User: The target is an MBL fold metallo-hydrolase from Planctomycetota: MNAETIREWLNRRPFEPFEMRLSNGEVYQVRHPEVLAVGKNRMAIVDPATDRFVHVALVHVNSIEVLQTA

The starting nanobody, numbered sequentially, is: EVQLLESGGGEVQPGGSLRLSCAASGFTFSDYVLSWYRQAPGKQREWVSVILSSGATIYAESVKGRFTISRDNAKNTLYLQMSSLRAEDTAVYYCAKIRLPSDGNYNDDADYWGQGTLVTVKP

In silico complex, binder last:
């Protein structure tokens, strides 16, 4: 996944919460744009519930999908 | 040898401001992601903020809107501007050099830490 694709999701108006699936099978939810920082080839994602972050190479992002609201 | 030296801690009243600095050496500063962590007495060390080599930033929810991370690559220095300080911000604050990503994701991403600088917010 390239950085521009992820930034397009962050810049949607209104913002649509989304999830990213990584190549290791892990899924990260982006419910607010402020939890995701995107660089040229790497990103950092924070989980607001735990205040922990992960540092990820963008090449490992396999897919992005809109989060369903219940 | 990697060195990270924090400074700027001290005592402050609630609602006050402090600016922390971290002088870095022993690595190519501009190539790395840098972060601030803190540890309050009797608590686990917790993440505060991270700044990517691109300059992109994110913050822990507890500090969002009050703290600003920045870097000066010419001076090899990381900063944390703290405002609207509260008693729960009392902790030793650590500068960290973040490990490069591998095939897996990291929950603990730092490979080097400073010795820390104490911030005390008085009741």
């Amino acid at each position: 996944m390239n950085a521009e694709t992820i930034r397009e999701w962050l810049n949607r108006r209104p913002f649509e919460p989304f999830e990213m699936r990584l190549s290791n099978g892990e899924v990260y939810q982006v419910r607010h744009p402020e939890v995701l920082a995107v660089g040229k080839n790497r990103m950092a994602i924070v989980d607001p519930a735990t205040d922990r972050f992960v540092h990820v190479a963008l090449v490992h992002v396999n897919s992005i999908e809109v989060l369903q609201t219940a | 040898e990697v060195q990270l030296l924090e400074s700027g801690g001290g005592e402050v009243q609630p609602g006050g401001s402090l600016r922390l600095s971290c002088a870095a050496s022993g690595f190519t500063f501009s190539d790395y992601v840098l972060s601030w962590y803190r540890q309050a007495p009797g608590k686990q060390r917790e993440w505060v903020s991270v700044i990517l080599s691109s300059g992109a930033t994110i913050y822990a929810e507890s500090v969002k809107g009050r703290f600003t991370i920045s870097r000066d690559n010419a001076k090899n220095t990381l900063y944390l501007q703290m405002s609207s300080l509260r008693a729960e911000d009392t902790a030793v604050y650590y500068c960290a050099k973040i490990r490069l990503p591998s095939d897996g994701n990291y929950n603990d991403d730092a490979d080097y830490w400073g010795q820390g600088t104490l911030v005390t917010v008085k009741p």

Advisor: All structures and binding changes here are computed predictions, not measurements.

User: The first step is R99V+S102R, in the binder's CDR3. R99 has a backbone hydrogen bond to target H55, while S102 has no lasting contact. Is this harmful or helpful to the complex?

Advisor: Harmful, the model predicts. It finds no reliable pose, so neither mutation can be singled out.

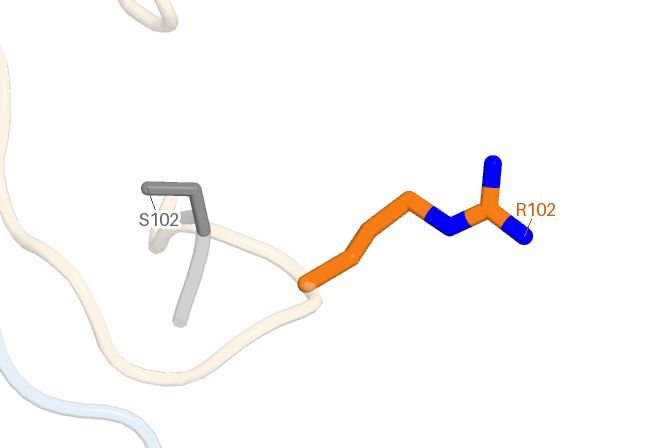
S102R, with no target residue near enough to draw; close-ups show old side chains gray, new ones orange and target residues blue. In every panel, a dashed line is a polar contact in that particular model; some don't hold up in repeat predictions, and the text doesn't count them.

User: D31's backbone bonds to target R42, S35 grazes target F53, and I58 rests on target L36, A37, A44, I45 and V46. Tell me plainly whether D31S+S35D+I58R helps or harms.

Advisor: It harms predicted binding, and the pose is uncertain. Placing charges against largely hydrophobic surfaces may be the cost.

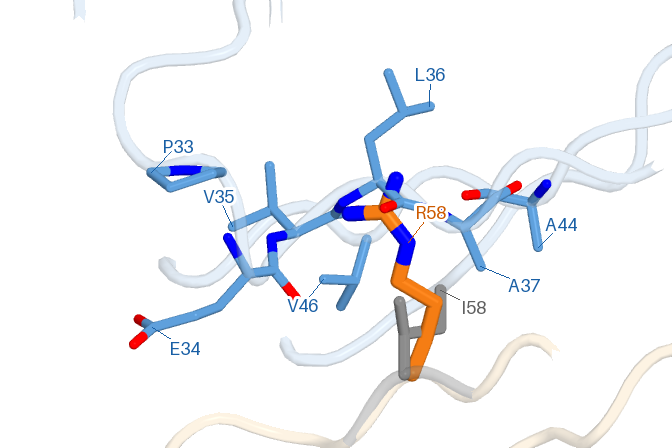
I58R overlaid on the parent pose, near target L36, A37, A44 and V46.

User: L52 in CDR2 lies against target A37, and N107 skims target R52, F53 and V54. Could L52Y+N107W cost the binder some grip?

Advisor: Yes, the predicted grip loosens. No dependable pose emerges, though two bulky rings might crowd the interface.

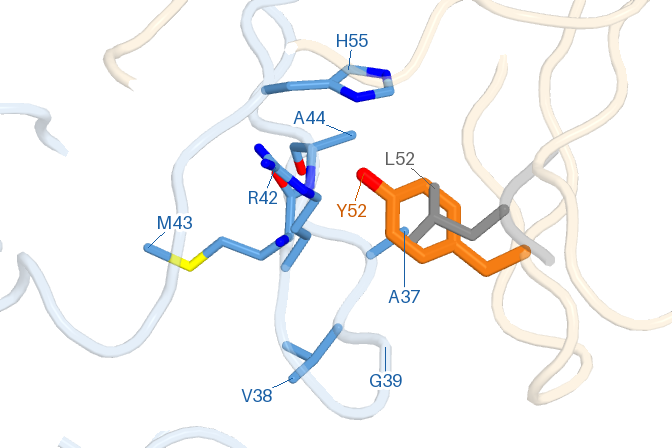
L52Y beside target A37, V38, G39 and R42.

User: In CDR3, S102 lacks a steady partner, Y106 brushes target V54 and H55, and D109 brushes target F53. Does S102H+Y106G+D109G hurt binding?

Advisor: No, predicted binding is essentially unchanged. The new residues make little contact. Binder N107 gains a backbone hydrogen bond with target H55 while binder I58 loses target L36, perhaps an even trade. The parent sequence stays.

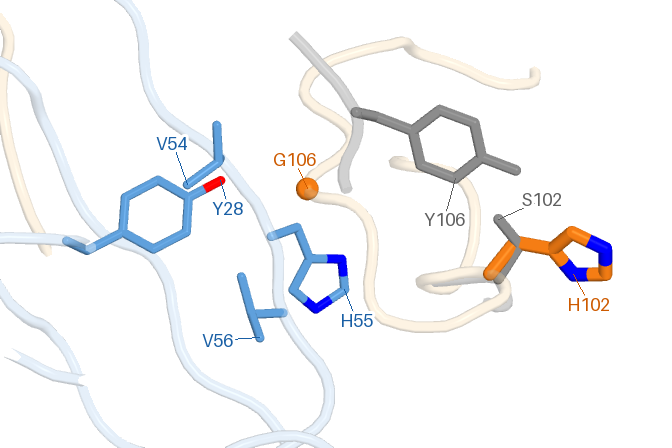
Y106G+S102H with target Y28, V54, H55 and V56.

User: D31 and R99 make backbone hydrogen bonds to target R42 and H55, respectively. Does D31T+R99S strengthen binding?

Advisor: No, modelled binding gets weaker, with no trustworthy pose. Backbone bonds need no particular side chain, so these contacts don't explain the loss.

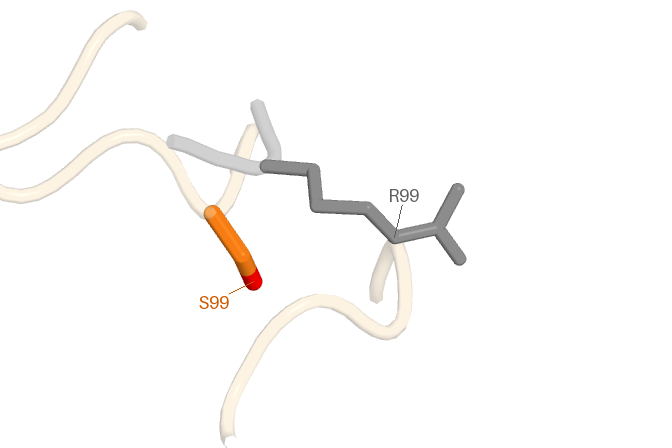
R99S overlaid on the parent pose, with no target residue close enough to show.

User: I58 covers the target's hydrophobic patch around A37, P101 sits on target R42, H55 and V56, and Y106 grazes target V54 and H55. Is I58V+P101Y+Y106D harmful or helpful?

Advisor: Harmful, by prediction, and the binder's placement is unclear. Losing proline's rigid ring may unsettle CDR3, but that mutation isn't isolated.

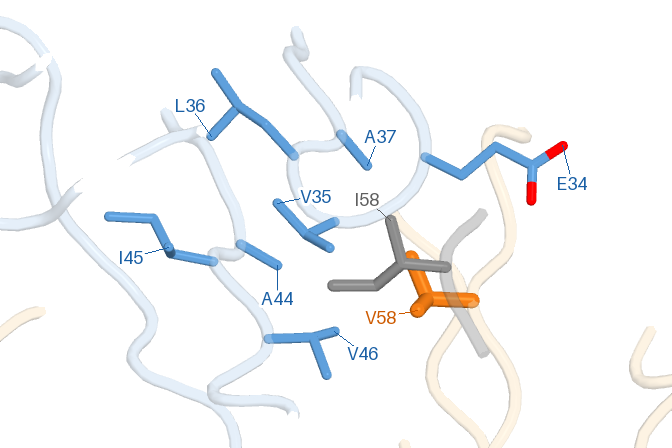
I58V among target L36, A37, A44 and V46.

User: I58D+P101F replaces the same residues on the target's A37 patch and beside target H55. Does it help or harm?

Advisor: It is predicted to harm. Without a credible pose, I can only suspect a buried charge, the lost proline, or both.

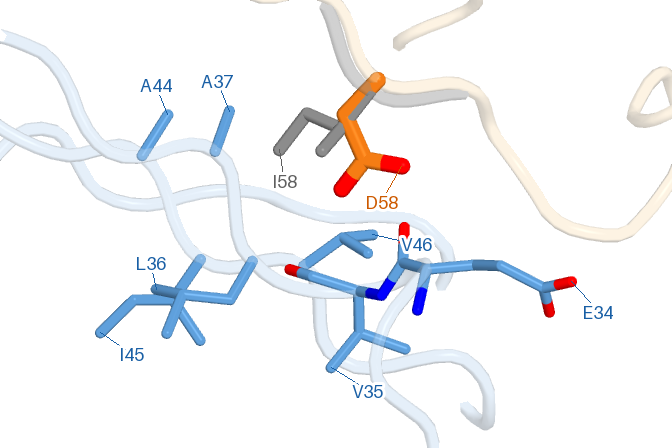
I58D overlaid on the parent pose, facing target L36, A37, A44 and V46.

User: T57 lightly touches target A37, next to I58 on its patch, and Y106 skims target V54 and H55. Could T57A+I58V+Y106D cost some grip?

Advisor: Yes, the computed grip loosens, and the pose is unresolved. Both variants containing I58V+Y106D fare worse, but neither separates the two.

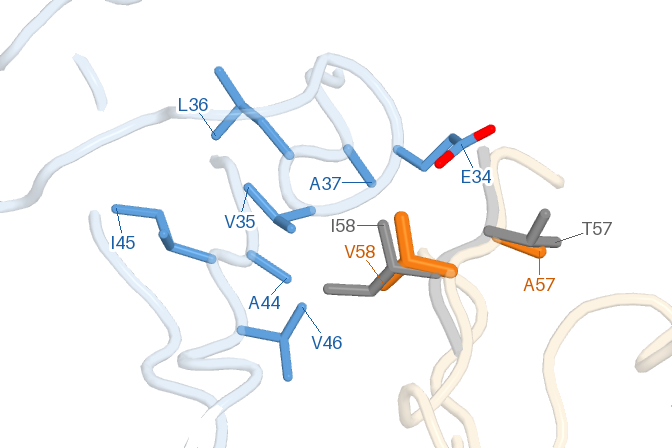
I58V+T57A overlaid on the parent pose, near target L36, A37 and V46.

User: In CDR2, A56 grazes target A37 and V38, and T57 grazes that same alanine. Does A56G+T57A hurt binding?

Advisor: No, it is predicted to help, and becomes the parent sequence. Both new residues only brush target A37, while framework W47 gains packing on target R52. Local contacts explain little; smaller residues may let the loop settle better.

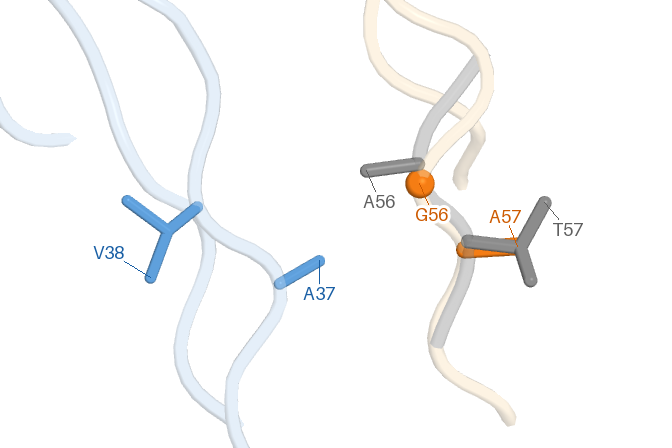
A56G+T57A beside target A37 and V38.

User: Now R99 just reaches target H55, Y106 pairs backbones with that histidine, and N107 grazes target V54. Does R99H+Y106H+N107F strengthen binding?

Advisor: No, predicted binding weakens. H99 and H106 preserve the old contacts and F107 meets target R52, but binder P101 loses its packing on target R42 and H55, which may outweigh the gain.

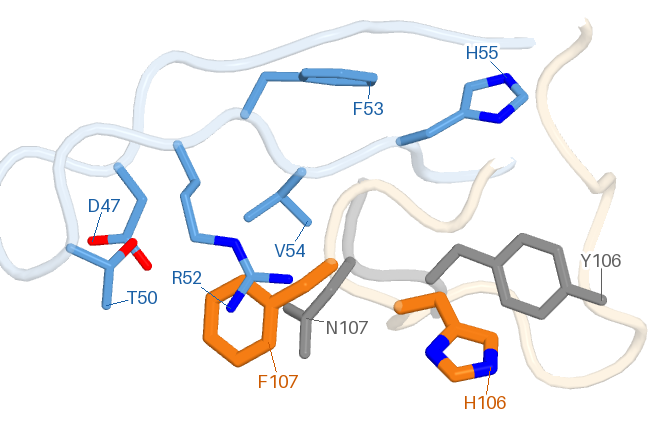
Y106H+N107F with target R52, F53, V54 and H55.

User: A57 skims target A37, I58's patch now includes target V35, and Y106 bonds to target H55's backbone. Is A57K+I58R+Y106F harmful or helpful?

Advisor: Very harmful, in the model, which offers no firm pose. Arginine on the hydrophobic patch is again a suspect, now with another positive charge beside it.

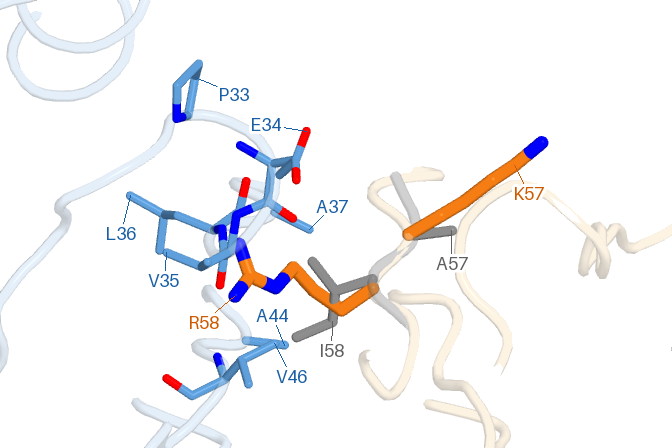
I58R+A57K overlaid on the parent pose, near target V35, A37 and V46.

User: N105 brushes target H55, Y106's backbone partner. Tell me plainly whether N105T+Y106N helps or harms.

Advisor: Neither, really, by prediction, so the parent sequence stays. T105 has no steady contact and N106 only grazes target H55. Binder D108 gains packing on target R52, possibly compensating.

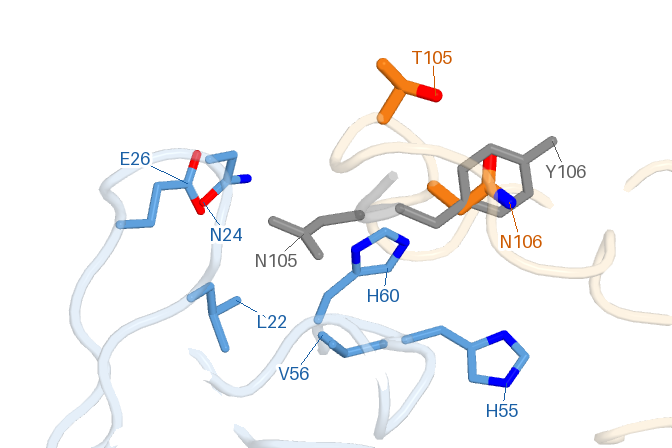
Y106N+N105T with target L22, N24, H55 and H60.

User: V33 in CDR1 leans on target H55, S54 skims target V38 and G39, and I58 fills its patch. Could V33D+S54D+I58V cost some grip?

Advisor: No, the predicted grip tightens greatly, making this the parent sequence. D33 forms a salt bridge with target R42, and both packs against and hydrogen-bonds to target H55. D54 forms a salt bridge with target R7, rests on target G39 and bonds to target K40's backbone. V58 no longer packs against target A44 and I45. Elsewhere, binder S53 bonds to target R42, and binder P101 reaches target A57. Acids meeting basic residues plausibly explain the gain, though no mutation is isolated.

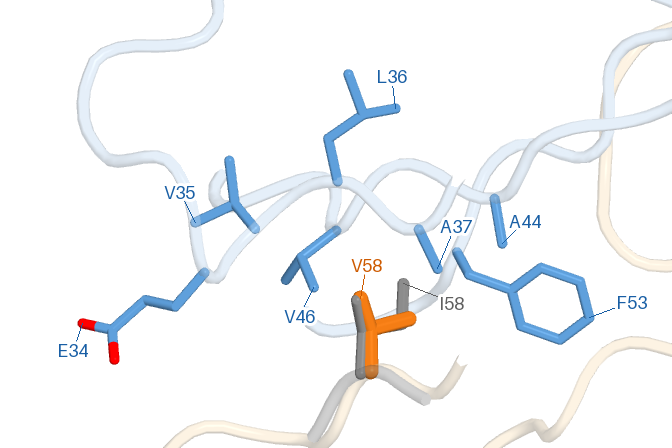
I58V against target V35, L36, A37 and V46.

User: S53 hydrogen-bonds to target R42, and I98 lies on target F53 and H55. Does S53Y+I98V hurt binding?

Advisor: No, computed binding is essentially unchanged. Y53 bonds to target K40 and N41, and V98 keeps the old partners. Target R42 gains packing from binder Y53 and D33 but loses binder L100, and binder D103 loses its bond to target H60. These shifts may cancel, and neither mutation is kept.

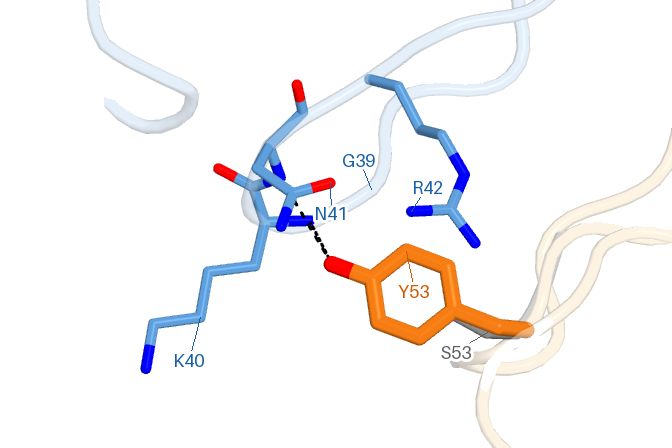
S53Y beside target G39, K40, N41 and R42.

User: D33 engages target R42 and H55, while V58 covers target V35, L36, A37 and V46. Does D33E+V58I strengthen binding?

Advisor: Yes, predicted binding strengthens, and both mutations carry forward. E33 keeps the salt bridge and hydrogen bond and adds packing on target R42, while I58 regains target A44 and I45. The extra carbon on each may improve the fit, although binder D103's bond to target H60 disappears.

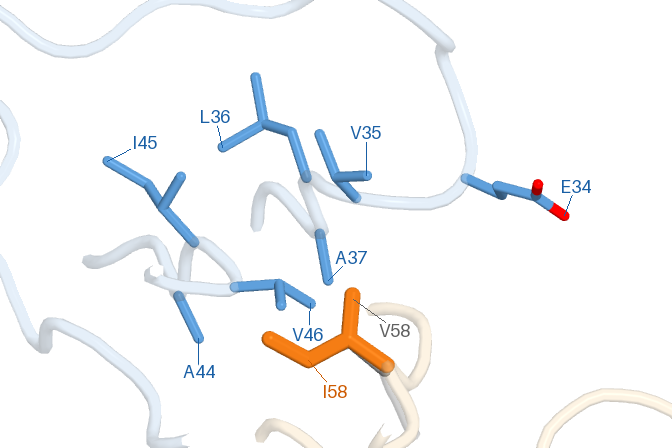
V58I against target A37, A44, I45 and V46.

User: V50 rests on target F53, and I58 spans its full patch again. Is V50M+I58L harmful or helpful?

Advisor: Strongly harmful, the model predicts. M50 adds target A44, L58 keeps the same partners, and binder N107 gains target R52 and F53. However, binder W47, S53 and I98 lose their contacts with target R52, R42 and F53, respectively. Longer or differently branched side chains may displace their neighbours.

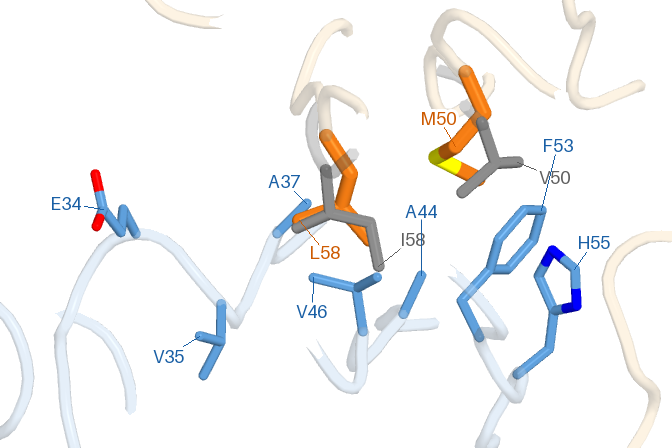
I58L+V50M near target A37, A44, V46 and F53.

User: Which design ranks highest, and what does this target want?

Advisor: The best carries V33E+S54D+A56G+T57A and is predicted to bind far better than the start: EVQLLESGGGEVQPGGSLRLSCAASGFTFSDYELSWYRQAPGKQREWVSVILSDGGAIYAESVKGRFTISRDNAKNTLYLQMSSLRAEDTAVYYCAKIRLPSDGNYNDDADYWGQGTLVTVKP

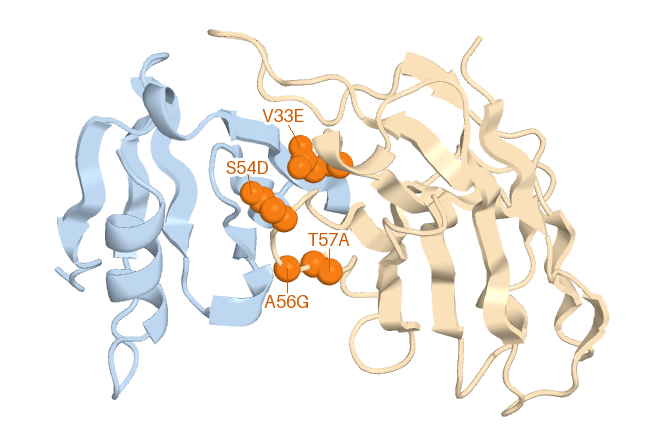
The final complex, target pale blue and binder pale orange, with side chains that differ from the start as orange spheres.

The predictions favor acidic side chains at binder positions 33 and 54, facing target R42, H55 and the K40 loop, and small residues at 56 and 57. They favor a hydrophobic centre, with binder I58 across target V35 to A37 and A44 to V46, and binder W47, V50 and I98 around target F53. In CDR3, P101 supplies packing, while Y106 and D108 pair backbones with target H55 and F53. Binder D108 and K64 add salt bridges to target R52 and E34.

They disfavor variants that put a charge at binder position 58, an aromatic at 101 or 107, or aspartate at 106, as well as those replacing R99 or carrying V50M+I58L. Since every step combines mutations, each single-position preference remains an inference.